# A nanobody against the hydrogenase maturation factor HypA

The starting design is a nanobody that lays its CDR2 along a strand of HypA from an Archaeoglobi archaeon, while CDR2 and CDR3 both meet a neighbouring helix. All structures and binding outcomes here are computed, and none has been measured.

Target sequence: MHEYSVAYQIYETLKNVISEREDVKRVRKVSLEIGELTMINPEQLEFCFRAIISDDELMSSAELEIEMKKAEVECGRCGRIDEPIMGIFICPKCGGTLKISGGRDLIIKSVDLEVES

Starting nanobody: QVQLQESGGGLVQAGGSLRLSCAASGRTDSLYAMGWFRQAPGKEREFVATITLSFNIRYYTDSVKGRFTISRDNAKNTVYLQMNSLKPDDTAVYYCAAAVGSNLYPYNPDDYDYWGQGTQVTVSS

Numbering is sequential along each chain and follows no antibody scheme. Binder Arg58 forms backbone hydrogen bonds with target Leu106 and Ile108 and a salt bridge with target Asp105. Around it, binder Phe55, Ile57 and Tyr59 cover parts of the helix and strand. In CDR3, Tyr105 and Pro106 lie near the end of the helix, around target Asn16.

Each variant is built on and compared with the reference, the best design so far.

## p.Asn56Gln

Carrying p.Asn56Gln, the binder forms a predicted interaction that roughly matches that of the reference. Either amide at this CDR2 position only grazes target Leu106. Elsewhere, binder Ser54 gains a hydrogen bond to target Gln9, and binder Tyr105 stops packing against target Ser19. The change is not kept.

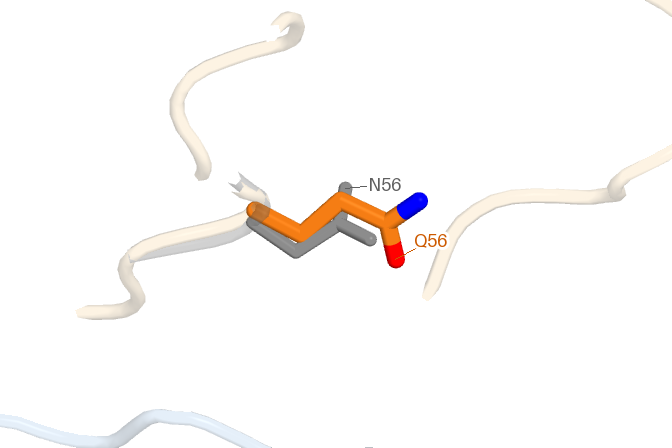
Close-up of p.Asn56Gln, old side chain gray and new orange; target residues, blue in other close-ups, are too distant to appear. Each close-up shows one of several predicted models, with close polar atoms joined by dashes; a bond that most other predictions lack is treated as absent in the text.

## p.Arg58Lys and p.Tyr59Gln

For the variant with p.Arg58Lys and p.Tyr59Gln, the computed verdict is an equivalent binder. Lysine preserves the salt bridge and backbone pairing. Glutamine still meets target Ile108 but loses target Val17, which binder Tyr105 now touches, and CDR3 gives up some packing on target Asn16 and Ser19. Neither change is retained.

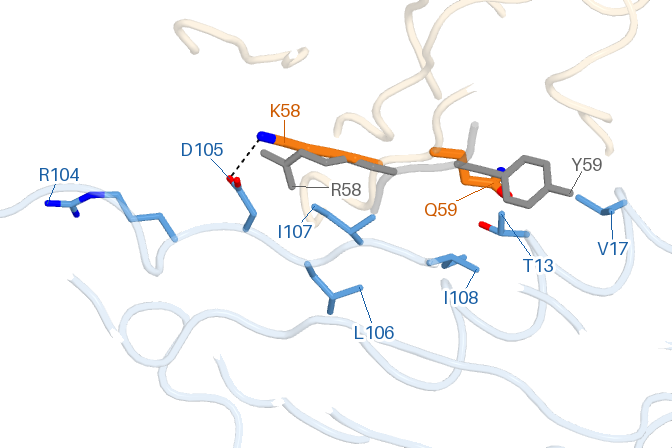
The changes p.Arg58Lys and p.Tyr59Gln, with target residues including Val17, Asp105 and Ile108.

## p.Arg58Trp

With p.Arg58Trp, the binder is predicted to hold the target more loosely. No reliable pose emerges, but a bulky, neutral indole cannot replace the salt bridge to target Asp105, which plausibly explains the loss. Arginine stays.

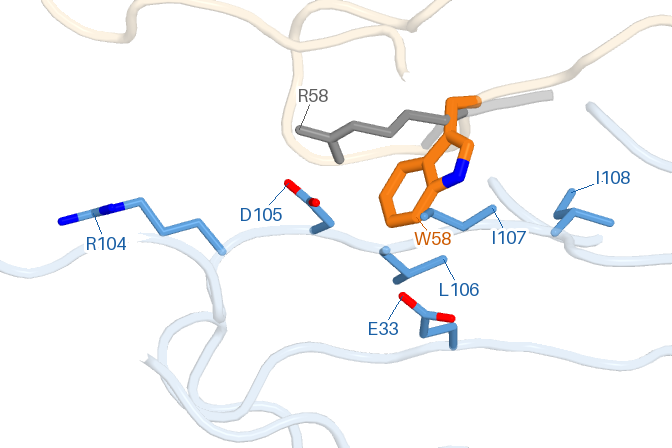
The p.Arg58Trp variant laid onto the earlier pose, near target Glu33, Asp105 and Ile107.

## p.Tyr59Asn

Compared with the reference, the binder carrying p.Tyr59Asn shows a loss of predicted affinity. Its placement is uncertain. Tyrosine spans target Val17 on the helix and Ile108 on the strand, and a short, polar asparagine probably covers these nonpolar groups poorly. The change is dropped.

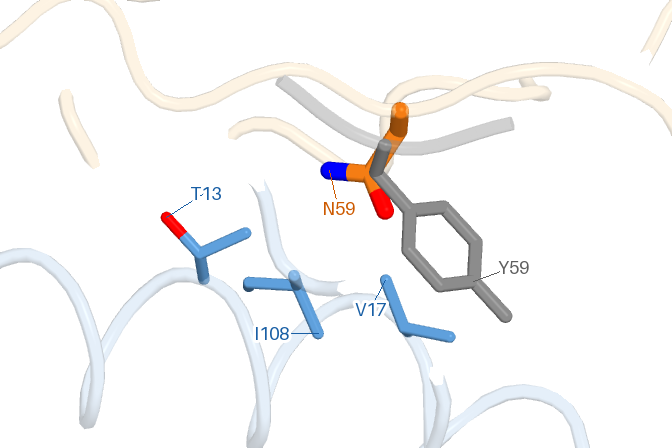
The change p.Tyr59Asn beside target Thr13, Val17 and Ile108.

## p.Asn56Asp

The binder is altered by p.Asn56Asp, and its modelled grip stays much as it was. Aspartate, like asparagine, only brushes target Leu106, so a negative charge seems tolerable at this margin. Binder Tyr105 again loses its packing on target Ser19. The starting design remains the reference.

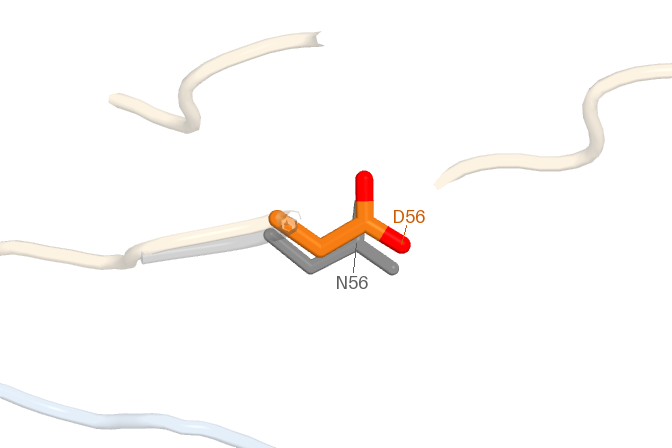
The change p.Asn56Asp, with no target residue near enough to draw.

## p.Tyr32Ala

Carrying p.Tyr32Ala, the binder is expected to bind about as strongly as the reference. This CDR1 tyrosine skims target Gln9 and Glu12, and alanine makes no lasting contact. The ring appears to contribute little in this design, and the change is not adopted.

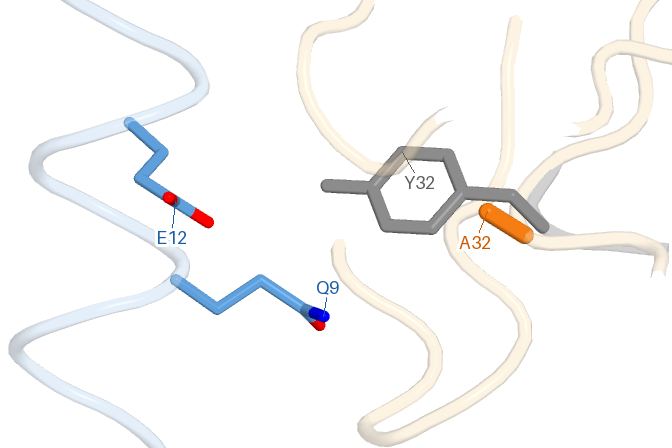
The change p.Tyr32Ala opposite target Gln9 and Glu12.

## p.Tyr32Phe

For p.Tyr32Phe, the computed verdict is an impaired binder. Phenylalanine lacks only the hydroxyl of tyrosine, yet the variant cannot be placed reliably. The faint original contacts do not explain why this costs more than removing the whole ring. Tyrosine stays.

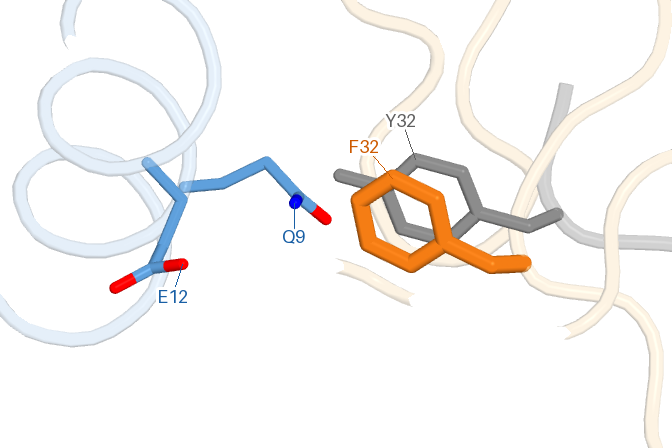
The change p.Tyr32Phe, with target Gln9 and Glu12.

## p.Arg58Lys

With p.Arg58Lys alone, the binder is predicted to hold the target more tightly. Lysine repeats the contacts of arginine: packing on target Asp105 and Ile107, the salt bridge and the backbone pairing. The visible gain is a distant hydrogen bond from binder Tyr105 to target Ser19, so local contacts do not explain the advantage.

This variant becomes the reference. It also suggests that p.Tyr59Gln cancels the benefit of lysine in the earlier pair.

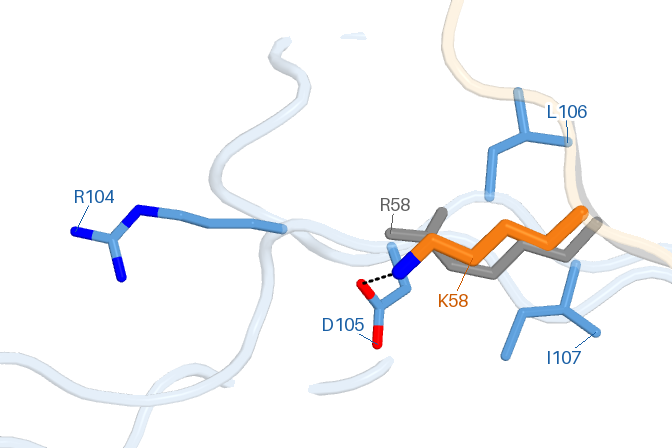
The change p.Arg58Lys alongside target Arg104, Asp105, Leu106 and Ile107.

## p.Tyr105Leu

Compared with the reference, the binder carrying p.Tyr105Leu shows a large loss of predicted affinity. The CDR3 tyrosine rests on target Asn16, Ser19 and Glu20, whereas the variant has no dependable pose. Branched leucine cannot hydrogen-bond to target Ser19 through its side chain and may fit this polar patch badly. It is discarded.

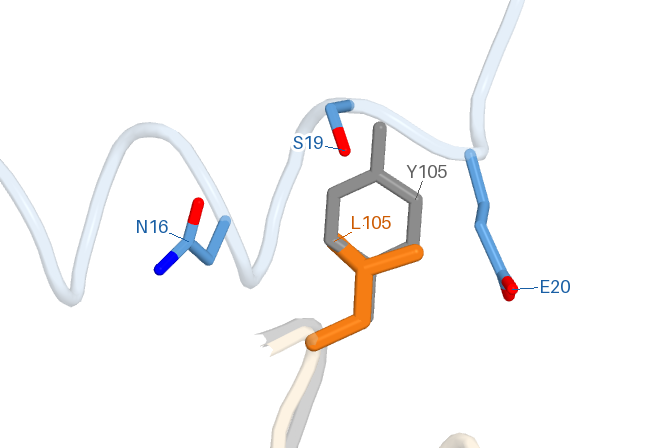
The change p.Tyr105Leu near target Asn16, Ser19 and Glu20.

## p.Lys58Asp

The binder is altered by p.Lys58Asp, and its modelled grip is greatly loosened. The new arrangement is uncertain, but the old one would put a carboxylate near target Asp105, probably turning attraction into repulsion. Lysine is retained.

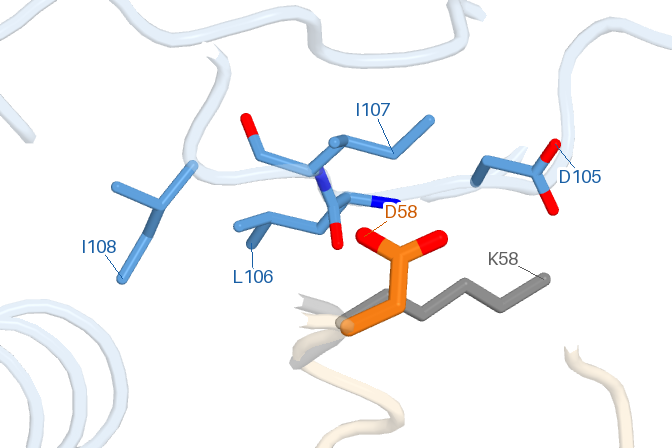
The p.Lys58Asp variant superimposed on the earlier pose, with target Asp105 through Ile108.

## p.Asn56Gln and p.Tyr105Gly

Carrying p.Asn56Gln and p.Tyr105Gly, the binder forms a stronger predicted interaction than the reference. Gln56 still only grazes target Leu106. Gly105 gives up the packing and hydrogen bond of tyrosine and scarcely reaches target Asn16 and Glu20, so the contacts do not account for the gain.

Glycine may allow a loop shape that leucine does not. However, it is never tested alone, and the neutral result for p.Asn56Gln comes from an earlier background, so the credit belongs to the pair. Both pass into the new reference.

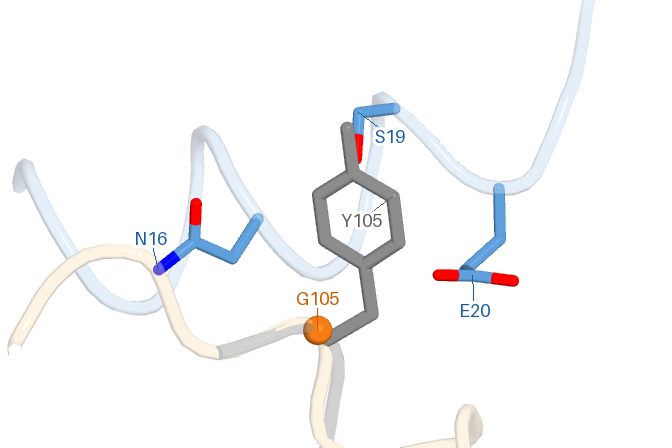
The change p.Tyr105Gly beside target Asn16, Ser19 and Glu20.

## p.Gln56Arg

For p.Gln56Arg, the computed verdict is an impaired binder. Arginine has the same marginal contact with target Leu106, and binder Lys58 even regains packing on target Asp105. These contacts leave the loss unexplained. Glutamine stays.

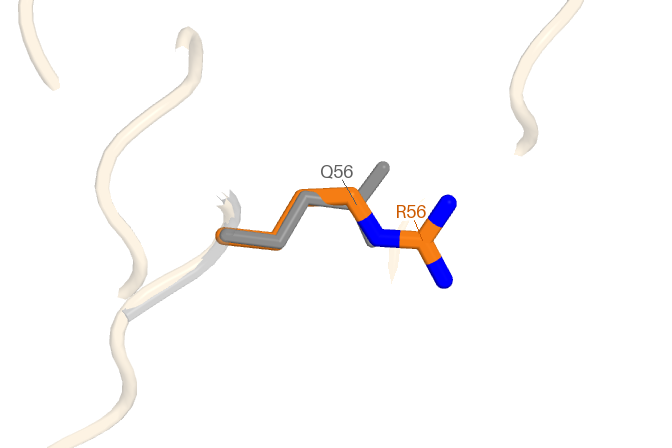
The change p.Gln56Arg, with no target residue within drawing distance.

## p.Ile57Thr and p.Ser102Tyr

With p.Ile57Thr and p.Ser102Tyr, the binder is predicted to hold the target far more loosely. In the reference, Ile57 nestles among target Gln9, Ile10, Leu106 and Ile108, and CDR3 Ser102 makes a backbone hydrogen bond to target Asn16. The variant finds no trustworthy pose. Threonine may underfill a largely nonpolar site, or tyrosine may crowd the loop. The effects cannot be separated, and both changes are dropped.

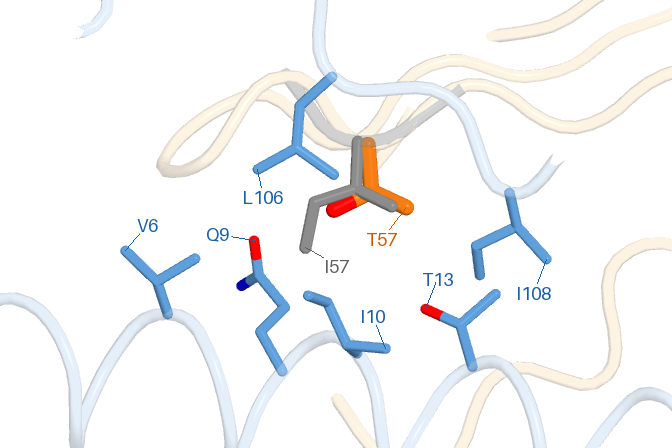
The change p.Ile57Thr, with the variant laid onto the earlier pose near target Gln9, Ile10, Leu106 and Ile108.

## p.Phe55Arg

Compared with the reference, the binder carrying p.Phe55Arg shows a large loss of expected affinity. The CDR2 phenyl ring covers target His2, Ser5, Val6 and Gln9 at the start of the helix. The variant cannot be positioned with confidence, and a flexible, charged chain is probably a poor substitute for that flat surface. Phenylalanine remains.

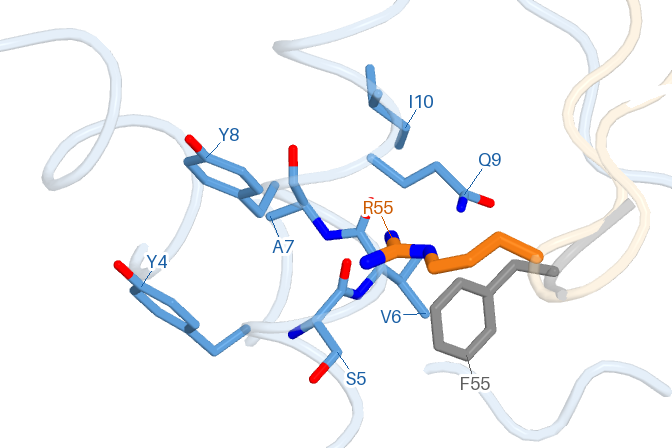
The p.Phe55Arg variant overlaid on the earlier pose, with target residues including Ser5, Val6 and Gln9.

## p.Tyr59Phe

The binder is altered by p.Tyr59Phe, and its modelled grip is loosened. Both rings lie against target Val17 and Ile108. The hydroxyl therefore seems to matter, although no identified contact shows why. The reference stands.

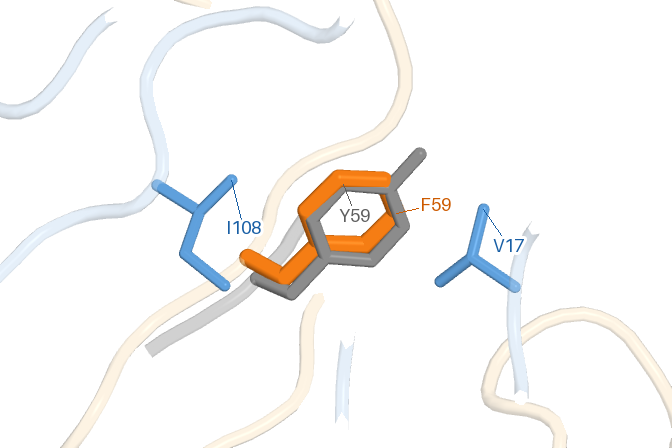
The change p.Tyr59Phe next to target Val17 and Ile108.

## p.Pro106Tyr

Carrying p.Pro106Tyr, the binder forms a far stronger predicted interaction than the reference. Proline in CDR3 rests on target Asn16 and Val17. Tyrosine keeps both, extends to target Thr13 and adds a backbone-to-backbone hydrogen bond with target Asn16.

Unlike proline, tyrosine has an amide hydrogen to donate and a less constrained backbone. The gain plausibly combines better main-chain bonding with broader coverage of the helix. This variant becomes the reference.

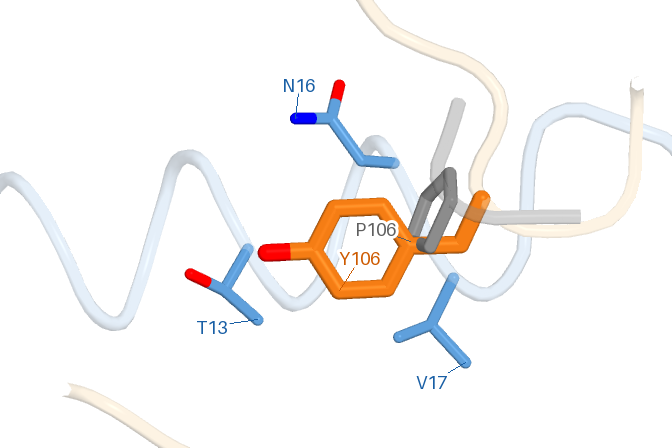
The change p.Pro106Tyr, with target Thr13, Asn16 and Val17.

## p.Phe55Tyr

For p.Phe55Tyr, the computed verdict is an equivalent binder. The ring still covers target Ser5, Val6 and Gln9, trading target His2 for Met1, and the backbone hydrogen bond to target Gln9 persists. Either aromatic residue appears to serve, and the reference keeps phenylalanine.

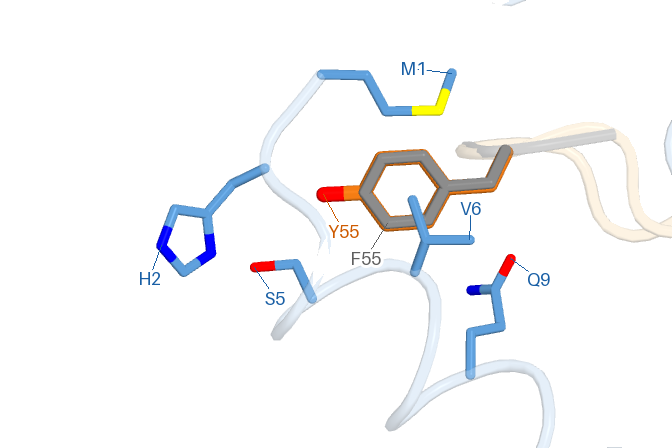
The change p.Phe55Tyr among target Met1, His2, Ser5, Val6 and Gln9.

## p.Tyr32Ile

With p.Tyr32Ile, the binder is predicted to hold the target much more loosely. In the current reference, Tyr32 both packs against and hydrogen-bonds to target Glu12. Isoleucine makes no stable contact, and hydrogen bonds also vanish between binder Ser54 and target Gln9 and between binder Ser102 and target Asn16. Alanine is tolerated in the starting design, so this position seems to have gained importance as the interface has shifted. Tyrosine stays.

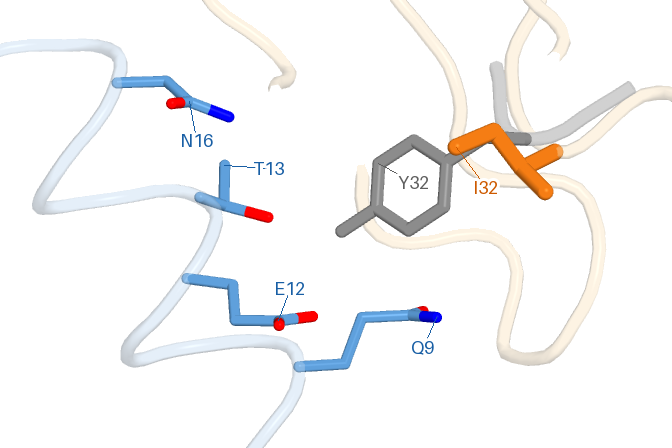
The change p.Tyr32Ile near target Gln9, Glu12, Thr13 and Asn16.

## The resulting design

The best design overall carries p.Asn56Gln, p.Arg58Lys, p.Tyr105Gly and p.Pro106Tyr. Its interface is modelled with confidence, and its predicted binding is far better than that of the starting design.

Final nanobody: QVQLQESGGGLVQAGGSLRLSCAASGRTDSLYAMGWFRQAPGKEREFVATITLSFQIKYYTDSVKGRFTISRDNAKNTVYLQMNSLKPDDTAVYYCAAAVGSNLGYYNPDDYDYWGQGTQVTVSS

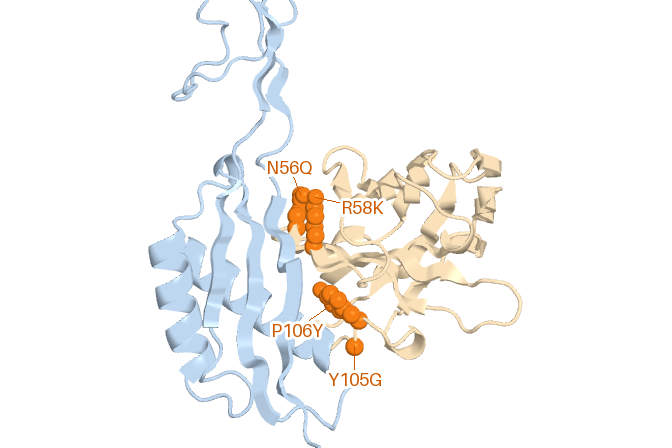
The whole final complex, with the target pale blue, the binder pale orange and side chains that differ from the start as orange spheres.

## What HypA asks of a binder

Along the target strand, the predictions favor backbone pairing with CDR2 and a positive residue at binder position 58 facing target Asp105, with lysine ahead of arginine. They favor an aromatic ring at binder position 55 and tyrosine at 59. Binder Ile57 sits between helix and strand and is probably best kept nonpolar, although it is never changed alone. Binder Thr52, Tyr60 and Lys65 add contacts that remain untested.

Along the helix, the predictions favor tyrosine at binder position 106, covering target Thr13, Asn16 and Val17, and tyrosine at binder position 32, reaching target Glu12. Binder Gly105 and Gln56 are favored as a pair, despite making little contact.

They disfavor aspartate or tryptophan at binder position 58, arginine at 55 or 56, asparagine or phenylalanine at 59, leucine at 105, phenylalanine or isoleucine at 32, and Thr57 combined with Tyr102.